# Substitutions in a nanobody designed against an HTH rpiR-type domain-containing protein

The target is an HTH rpiR-type domain-containing protein from Mesorhizobium.

Target sequence: MKDAISATRPAIASSSGTASAACVPPSDLTALKQRLIGNSRALSKVVTRIARFALENPAEIAMSNGRKIANLLAVSPSSVTRFATALGFQNYAELRRFFQREVIKARQARN

Starting nanobody, numbered sequentially along the chain: DVQLVESGGGLVQAGGSLGLSCAASGTIPDIFYAGWYRQAPGKQREMVATSLFETSTFYADSAKGRFTISRDNAKNTVYLQMNSLKPEDTAVYYCNYFAYGGSDKGKDYWGQGTQVTVSS

Predicted complex (target, then binder):
């Protein structure tokens, strides 16, 4: 069962209440890719452009705040925020920290 | 109107290999992903392999290590090489594109399917 749902409120459980898979950030890059495919119908073209950039340039995401990414891609800062929340992160900063961890893991695996 | 045509299906012995292809009748712009799904009798359709933005791939656990997805954008074609086939791989295989096509709302494109049968 690859898309389990986490509950976060009093009326909990997978089938009840206020929780969804989108409220839980992906644990690794593979999970992030699965989330993008699973959420594809809910993503706008602009958010999808940001997603492509992030997968092609993970180090740039890891190094840059949301305003810089918005400028680089000529998108609104709110679109960068929506990209992060669509993947289950609370905000762009949390998504950035995720990418920092993944970039470090990839460099260590090459050694 | 773009049509997807799968080919390469057929009957093969367990342990054998098959290569599937899916040709699109024209260019599909702004592709989010292209890939392969399968549906065995009495089961739900499941994803097998997906080429996300042509830069990343995702495989179902049942396909990892045996199947390889690839794309040739010049020919508007996506391929699935299937090795070490097992009887449980028997299914109708469908190619799928999900793309924005220049709009803000994505659209699915599906082929009609090609039968793969793996005998023991």
């Amino acid at each position: 069962m690859k898309d389990a749902i986490s509950a976060t409120r009093p009326a909990i459980a997978s089938s009840s209440g206020t929780a969804s898979a989108a409220c839980v950030p992906p644990s690794d890059l593979t999970a992030l890719k699965q989330r993008l495919i699973g959420n594809s119908r809910a993503l706008s073209k602009v958010v999808t452009r940001i997603a492509r950039f992030a997968l092609e340039n993970p180090a740039e995401i890891a190094m840059s705040n949301g305003r810089k990414i918005a400028n680089l891609l000529a998108v609104s800062p709110s679109s960068v925020t929506r990209f992060a929340t669509a993947l289950g992160f609370q905000n762009y900063a949390e998504l950035r920290r995720f990418f920092q961890r993944e970039v470090i893991k990839a460099r260590q695996a090459r050694n | 109107d773009v049509q997807l045509v799968e080919s390469g299906g057929g009957l093969v012995q367990a342990g054998g290999s098959l290569g599937l292809s899916c040709a699109a009748s024209g260019t599909i712009p702004d592709i989010f992903y292209a890939g392969w799904y399968r549906q065995a009798p009495g089961k739900q359709r499941e994803m097998v392999a997906t080429s996300l933005f042509e830069t990343s791939t995702f495989y179902a656990d049942s396909a990892k290590g045996r199947f390889t997805i690839s794309r040739d954008n010049a020919k508007n074609t996506v391929y699935l090489q299937m090795n070490s086939l097992k009887p449980e791989d028997t299914a109708v295989y469908y190619c799928n594109y999900f793309a924005y096509g220049g709009s803000d709302k994505g659209k699915d494109y599906w082929g009609q399917g090609t039968q793969v049968t793996v005998s023991s």

All structures and changes in binding are computed predictions, unconfirmed by measurement.

## Round 1: D108E

Binder D108, in CDR3, forms a salt bridge with target R41. If we introduce D108E, the prediction is tighter binding. E108 keeps the bridge while the binder shifts position, so the extra methylene may let the carboxylate meet the arginine more comfortably. This variant becomes the running best.

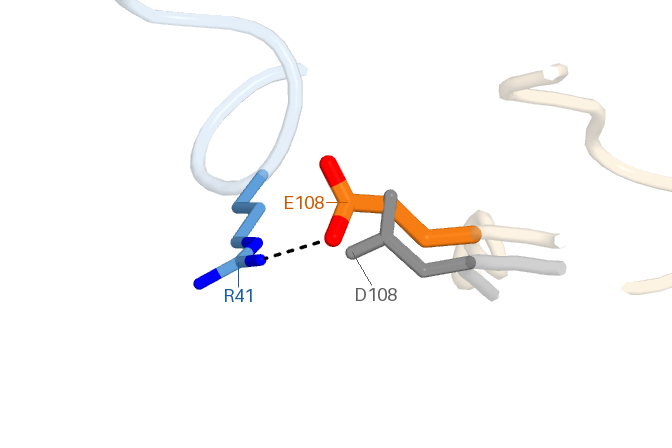
D108E beside target R41, with the old side chain in gray, the new one in orange and the target in blue. Each close-up shows one of several predicted models, with close polar atoms joined by dashes; the text counts only contacts that most of the models share.

## Round 2: F53L

Binder F53, in CDR2, rests against target T48, A51, R52 and L55. F53L leaves the binder's predicted hold much looser than that of the running best. L53 reaches only R52, which suggests that leucine cannot cover the helical surface spanned by the ring. F53 stays.

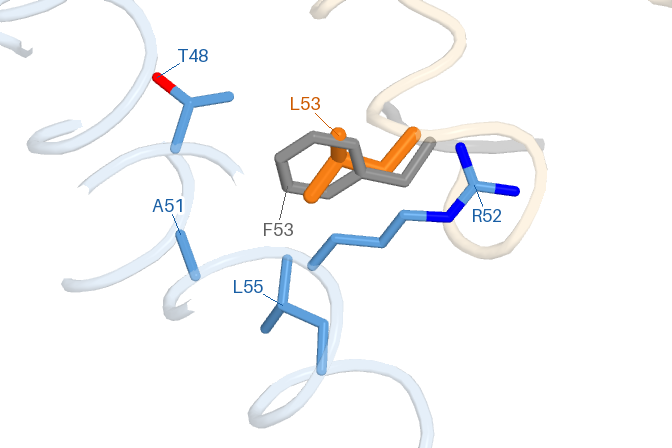
F53L with target T48, A51, R52 and L55.

## Round 3: F32Y

Binder F32, in CDR1, sits among target L36, S40, L43 and T48. In the presence of F32Y, modelled binding appears diminished. Y32 keeps these neighbours and adds a hydrogen bond to the L36 backbone, but the pose moves. The new bond probably does not repay the cost of fitting a hydroxyl into a snug, largely nonpolar site. The substitution is dropped.

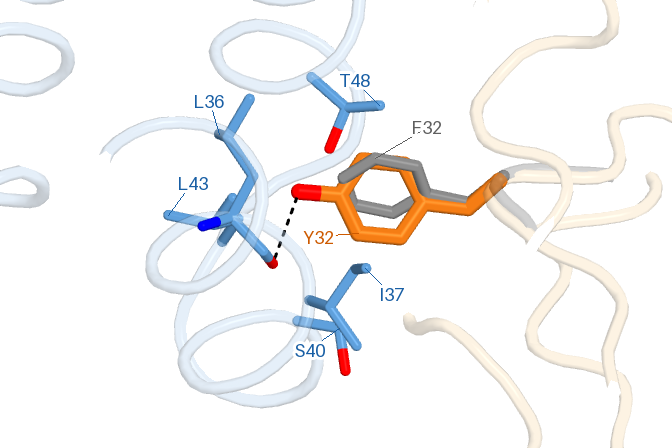
F32Y with target L36, I37, S40, L43 and T48, the old binder overlaid on the new pose.

## Round 4: Y100S

Binder Y100, in CDR3, lies against target S44, K45 and T48 and hydrogen-bonds to T48 and the L43 backbone. Introducing Y100S sharply decreases predicted affinity. The variant cannot be placed reliably on the target, so its contacts are unknown. Serine retains a hydroxyl but presumably lacks the reach and surface of the ring. Y100 is kept.

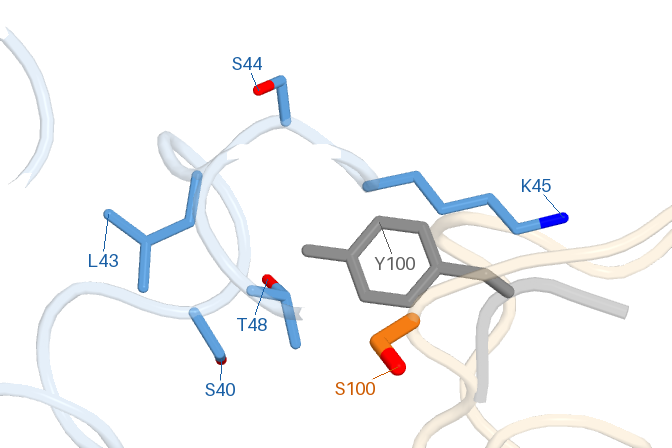
Y100S overlaid on the earlier pose, with target S40, L43, S44, K45 and T48.

## Round 5: S56E

Binder S56, in CDR2, touches target K33. Judged against the running best, S56E confers diminished binding in the prediction. E56 keeps the contact and forms a salt bridge with K33 as the binder shifts. The contacts alone do not explain the loss, though desolvating the charges may cost more than the bridge returns. S56 stays.

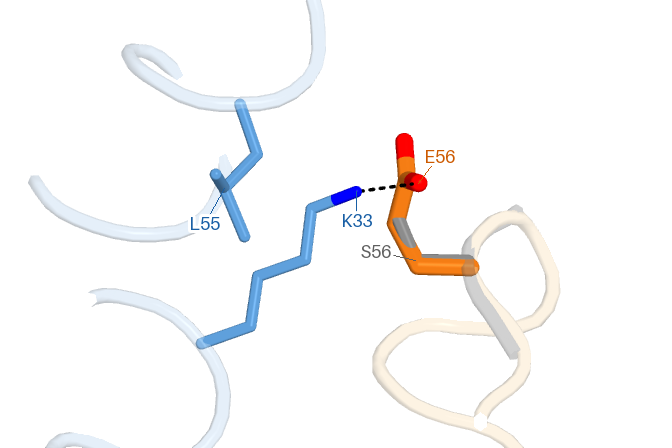
S56E with target K33 and L55, the old binder overlaid on the new pose.

## Round 6: L52I+E108D

Binder L52, in CDR2, contacts target K33 and L55, while binder E108 pairs with target R41. If we introduce L52I+E108D, computed binding holds about steady. I52 keeps K33 and trades L55 for target I37, and D108 still bridges to R41. Elsewhere, binder M47 meets I37 and binder T57 gains a backbone hydrogen bond with K33. Since E108D undoes the first round, L52I may be compensating, but it is not tested alone. Neither substitution is carried forward.

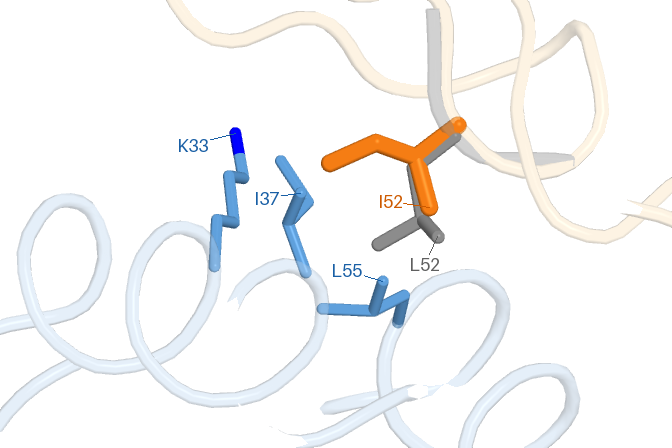
L52I with target K33, I37 and L55, the old binder overlaid on the new pose.

## Round 7: E108V

Binder E108 supplies the CDR3 salt bridge to target R41. E108V leaves the modelled hold on the target far looser, and no dependable binding geometry emerges. Valine is short and uncharged, so loss of the charge pair is the likely cause. The running best keeps E108.

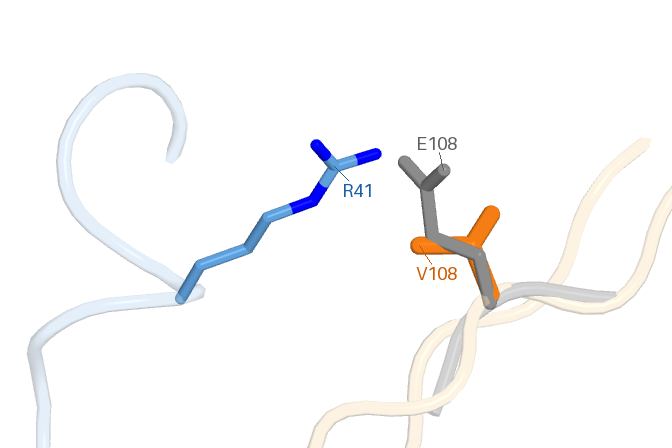
E108V overlaid on the earlier pose, with target R41.

## Round 8: Y33E

In the running best, binder Y33 of CDR1 leans on target I37 and S40. In the presence of Y33E, predicted binding appears greatly diminished, and the binder's placement becomes uncertain. Replacing a ring with a charge beside the nonpolar I37 probably sacrifices packing and adds a desolvation cost. The substitution is discarded.

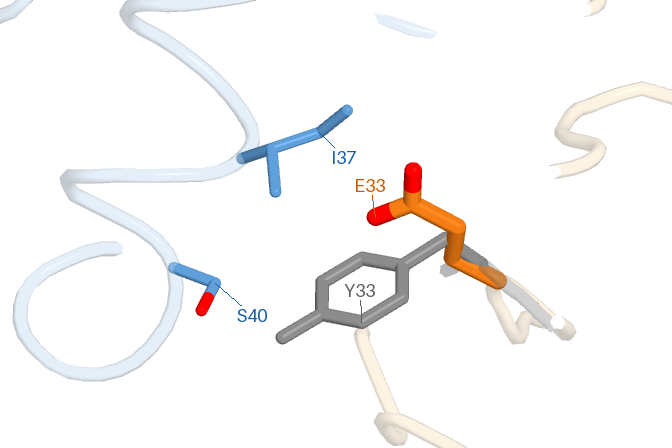
Y33E overlaid on the earlier pose, with target I37 and S40.

## Round 9: E108W

Binder E108, the partner of target R41, is replaced with a large aromatic residue. Introducing E108W greatly decreases computed affinity and leaves no trustworthy pose. Tryptophan can stack against arginine, but here it apparently cannot stand in for a negative charge. E108 is retained.

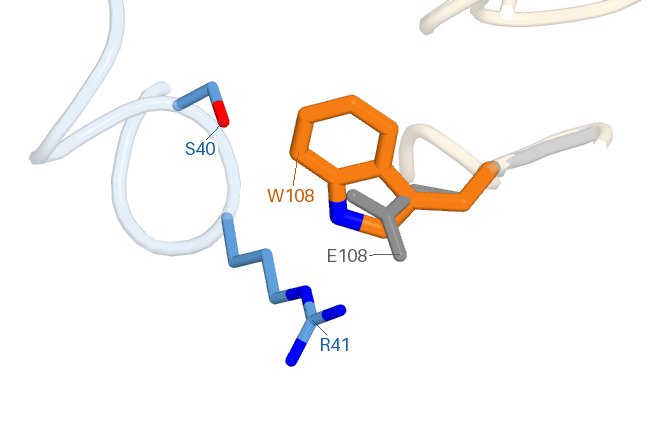
E108W overlaid on the earlier pose, with target S40 and R41.

## Round 10: Y100G

Binder Y100 engages target L43, S44, K45 and T48, where a loop leads into a helix. Judged against the running best, Y100G confers much weaker predicted binding, with no well-defined complex. Glycine removes the side chain's packing and hydrogen bonds, and may also make CDR3 more flexible. Y100 stays.

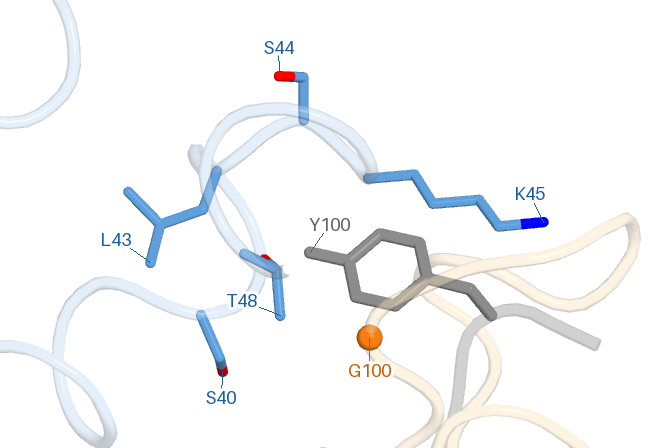
Y100G overlaid on the earlier pose, with target S40, L43, S44, K45 and T48.

## Round 11: F32N

Binder F32 occupies the site lined by target L36, S40, L43 and T48. If we introduce F32N, the expected result is far looser binding, and the arrangement of the partners is unresolved. A small polar amide is probably a poor match for the leucines. Together with F32Y, this suggests a preference for a wholly nonpolar ring, and F32 is kept.

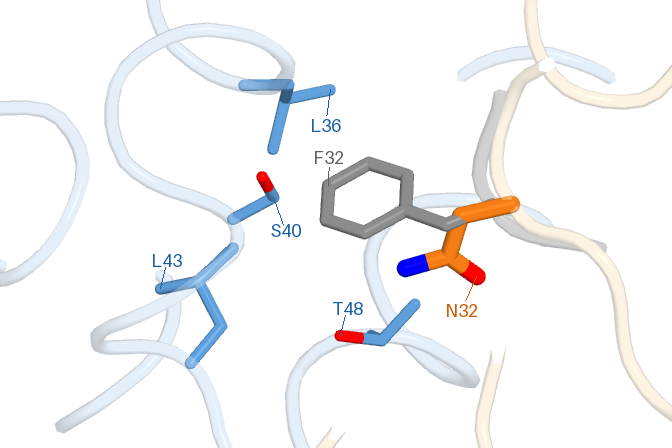
F32N with target L36, S40, L43 and T48.

## Round 12: Y100E

Binder Y100 covers target S44, K45 and T48 and donates a hydrogen bond to the L43 backbone. Y100E leaves the predicted hold much looser than that of the running best. The pose is too uncertain to assign contacts. Any attraction to K45 seems insufficient to replace the ring and its hydroxyl, and the substitution is dropped.

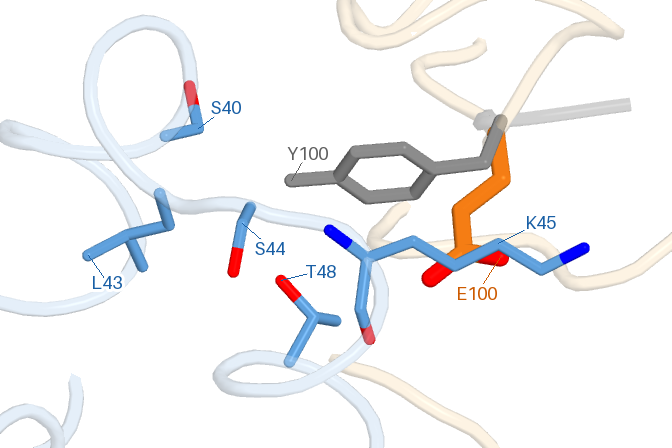
Y100E overlaid on the earlier pose, with target S40, L43, S44, K45 and T48.

## Round 13: F58V+K107Y

Binder F58, in CDR2, touches target T30 and Q34, while binder K107, in CDR3, has no consistent partner. In the presence of F58V+K107Y, modelled binding appears enhanced. The binder resettles with V58 against target K33, Q34 and I37, and Y107 makes no lasting contact. The smaller valine may fit closer to the helix, or removing a lysine may ease repulsion from this basic site. Neither effect is isolated, and both substitutions enter the running best.

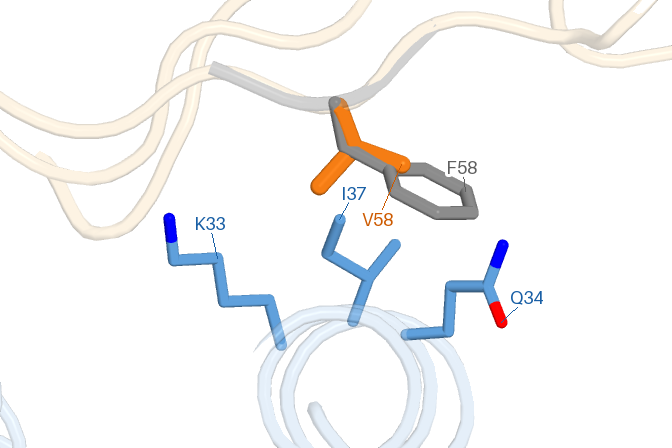
F58V with target K33, Q34 and I37, the old binder overlaid on the new pose.

## Round 14: G106A

Binder G106, in CDR3, makes no persistent contact with the target. Introducing G106A leaves predicted affinity essentially unchanged. In a shifted pose, A106 forms a backbone-to-backbone hydrogen bond with target A13. Binder F98 also meets A13, binder Y107 touches target P10, and binder S103 gains a backbone hydrogen bond with target K45. The contacts do not explain the lack of benefit, although holding the target's N-terminal segment in place might carry a cost. G106 stays.

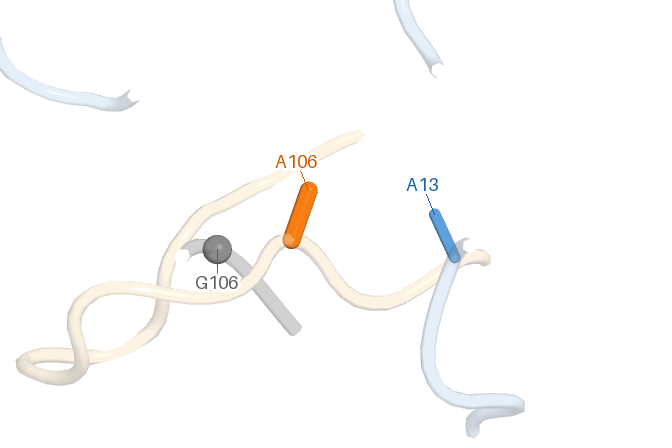
G106A with target A13.

## Round 15: Y33H

Binder Y33 now lies against target I37 and S40 and hydrogen-bonds to S40. Judged against the running best, Y33H confers improved binding in the prediction. H33 preserves the I37 packing and the S40 hydrogen bond as the pose adjusts. Unlike glutamate, histidine remains a ring, and its smaller size may allow a better fit than tyrosine. Y33H joins the running best.

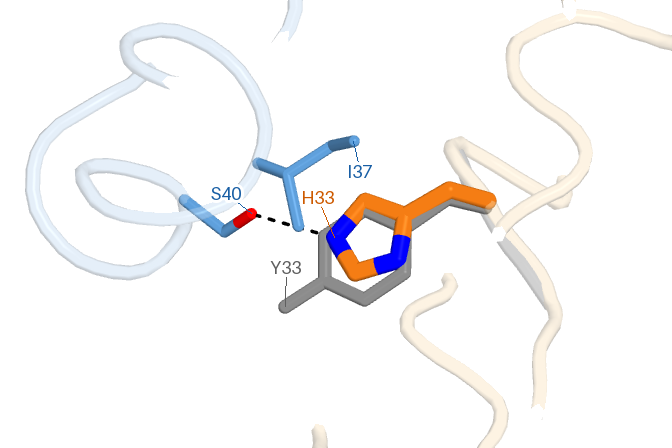
Y33H with target I37 and S40, the old binder overlaid on the new pose.

## Round 16: K105R

Binder K105, in CDR3, has no regular partner on the target. If we introduce K105R, computed binding stays about level. The pose moves, but R105 likewise finds no stable contact, so exchanging one positive side chain for another probably matters little here. The running best is unchanged.

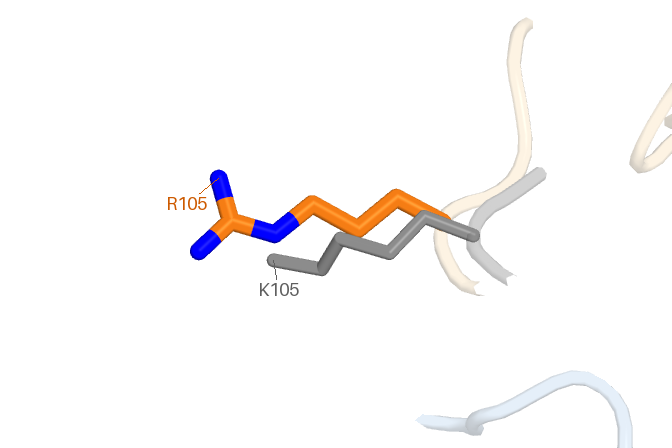
K105R, the old binder overlaid on the new pose, with no target residue near enough to draw.

## The design carrying Y33H+F58V+K107Y+D108E

The best design overall comes from round 15. It is predicted to bind far better than the starting nanobody, and its interface is modelled with confidence.

Final sequence: DVQLVESGGGLVQAGGSLGLSCAASGTIPDIFHAGWYRQAPGKQREMVATSLFETSTVYADSAKGRFTISRDNAKNTVYLQMNSLKPEDTAVYYCNYFAYGGSDKGYEYWGQGTQVTVSS

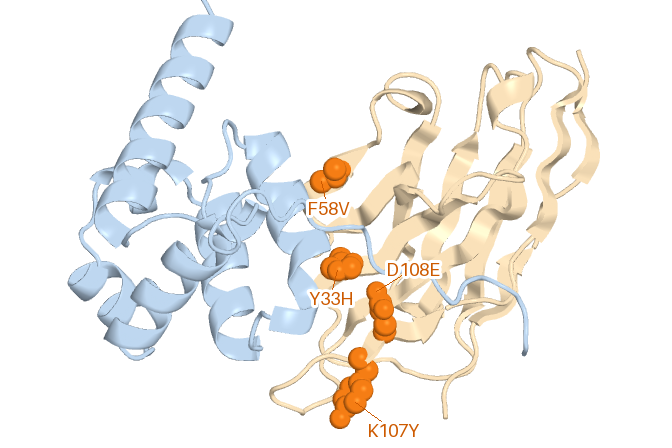
The final complex, with the target in pale blue, the binder in pale orange and the side chains changed by Y33H+F58V+K107Y+D108E as orange spheres.

## What the predictions favor

The predictions favor an interface built on the binder's aromatic side chains. Phenylalanine at 32 suits the site around target L36 and L43, phenylalanine at 53 spans the target helix from T48 to L55, and tyrosine at 100 covers target S44, K45 and T48 while bonding to the L43 backbone. Binder position 108 calls for an acid facing target R41, preferably glutamate.

Beside target I37 and S40, a compact ring that can hydrogen-bond is favored at binder position 33, where histidine does best among those tried. Valine at 58 fits against the same helix, although its predicted benefit is seen only together with K107Y. In the final model, salt bridges from binder D30 to target K45 and from binder E54 to target R52 also line the interface, as does binder F98 against target S40 and R41, but these positions are untested.

The predictions argue against shrinking the side chains at binder positions 32, 53 and 100, adding polarity at 32, placing an acid at 33, 56 or 100, and removing the acid at 108. An added hydrogen bond or salt bridge does not by itself improve predicted binding to this target.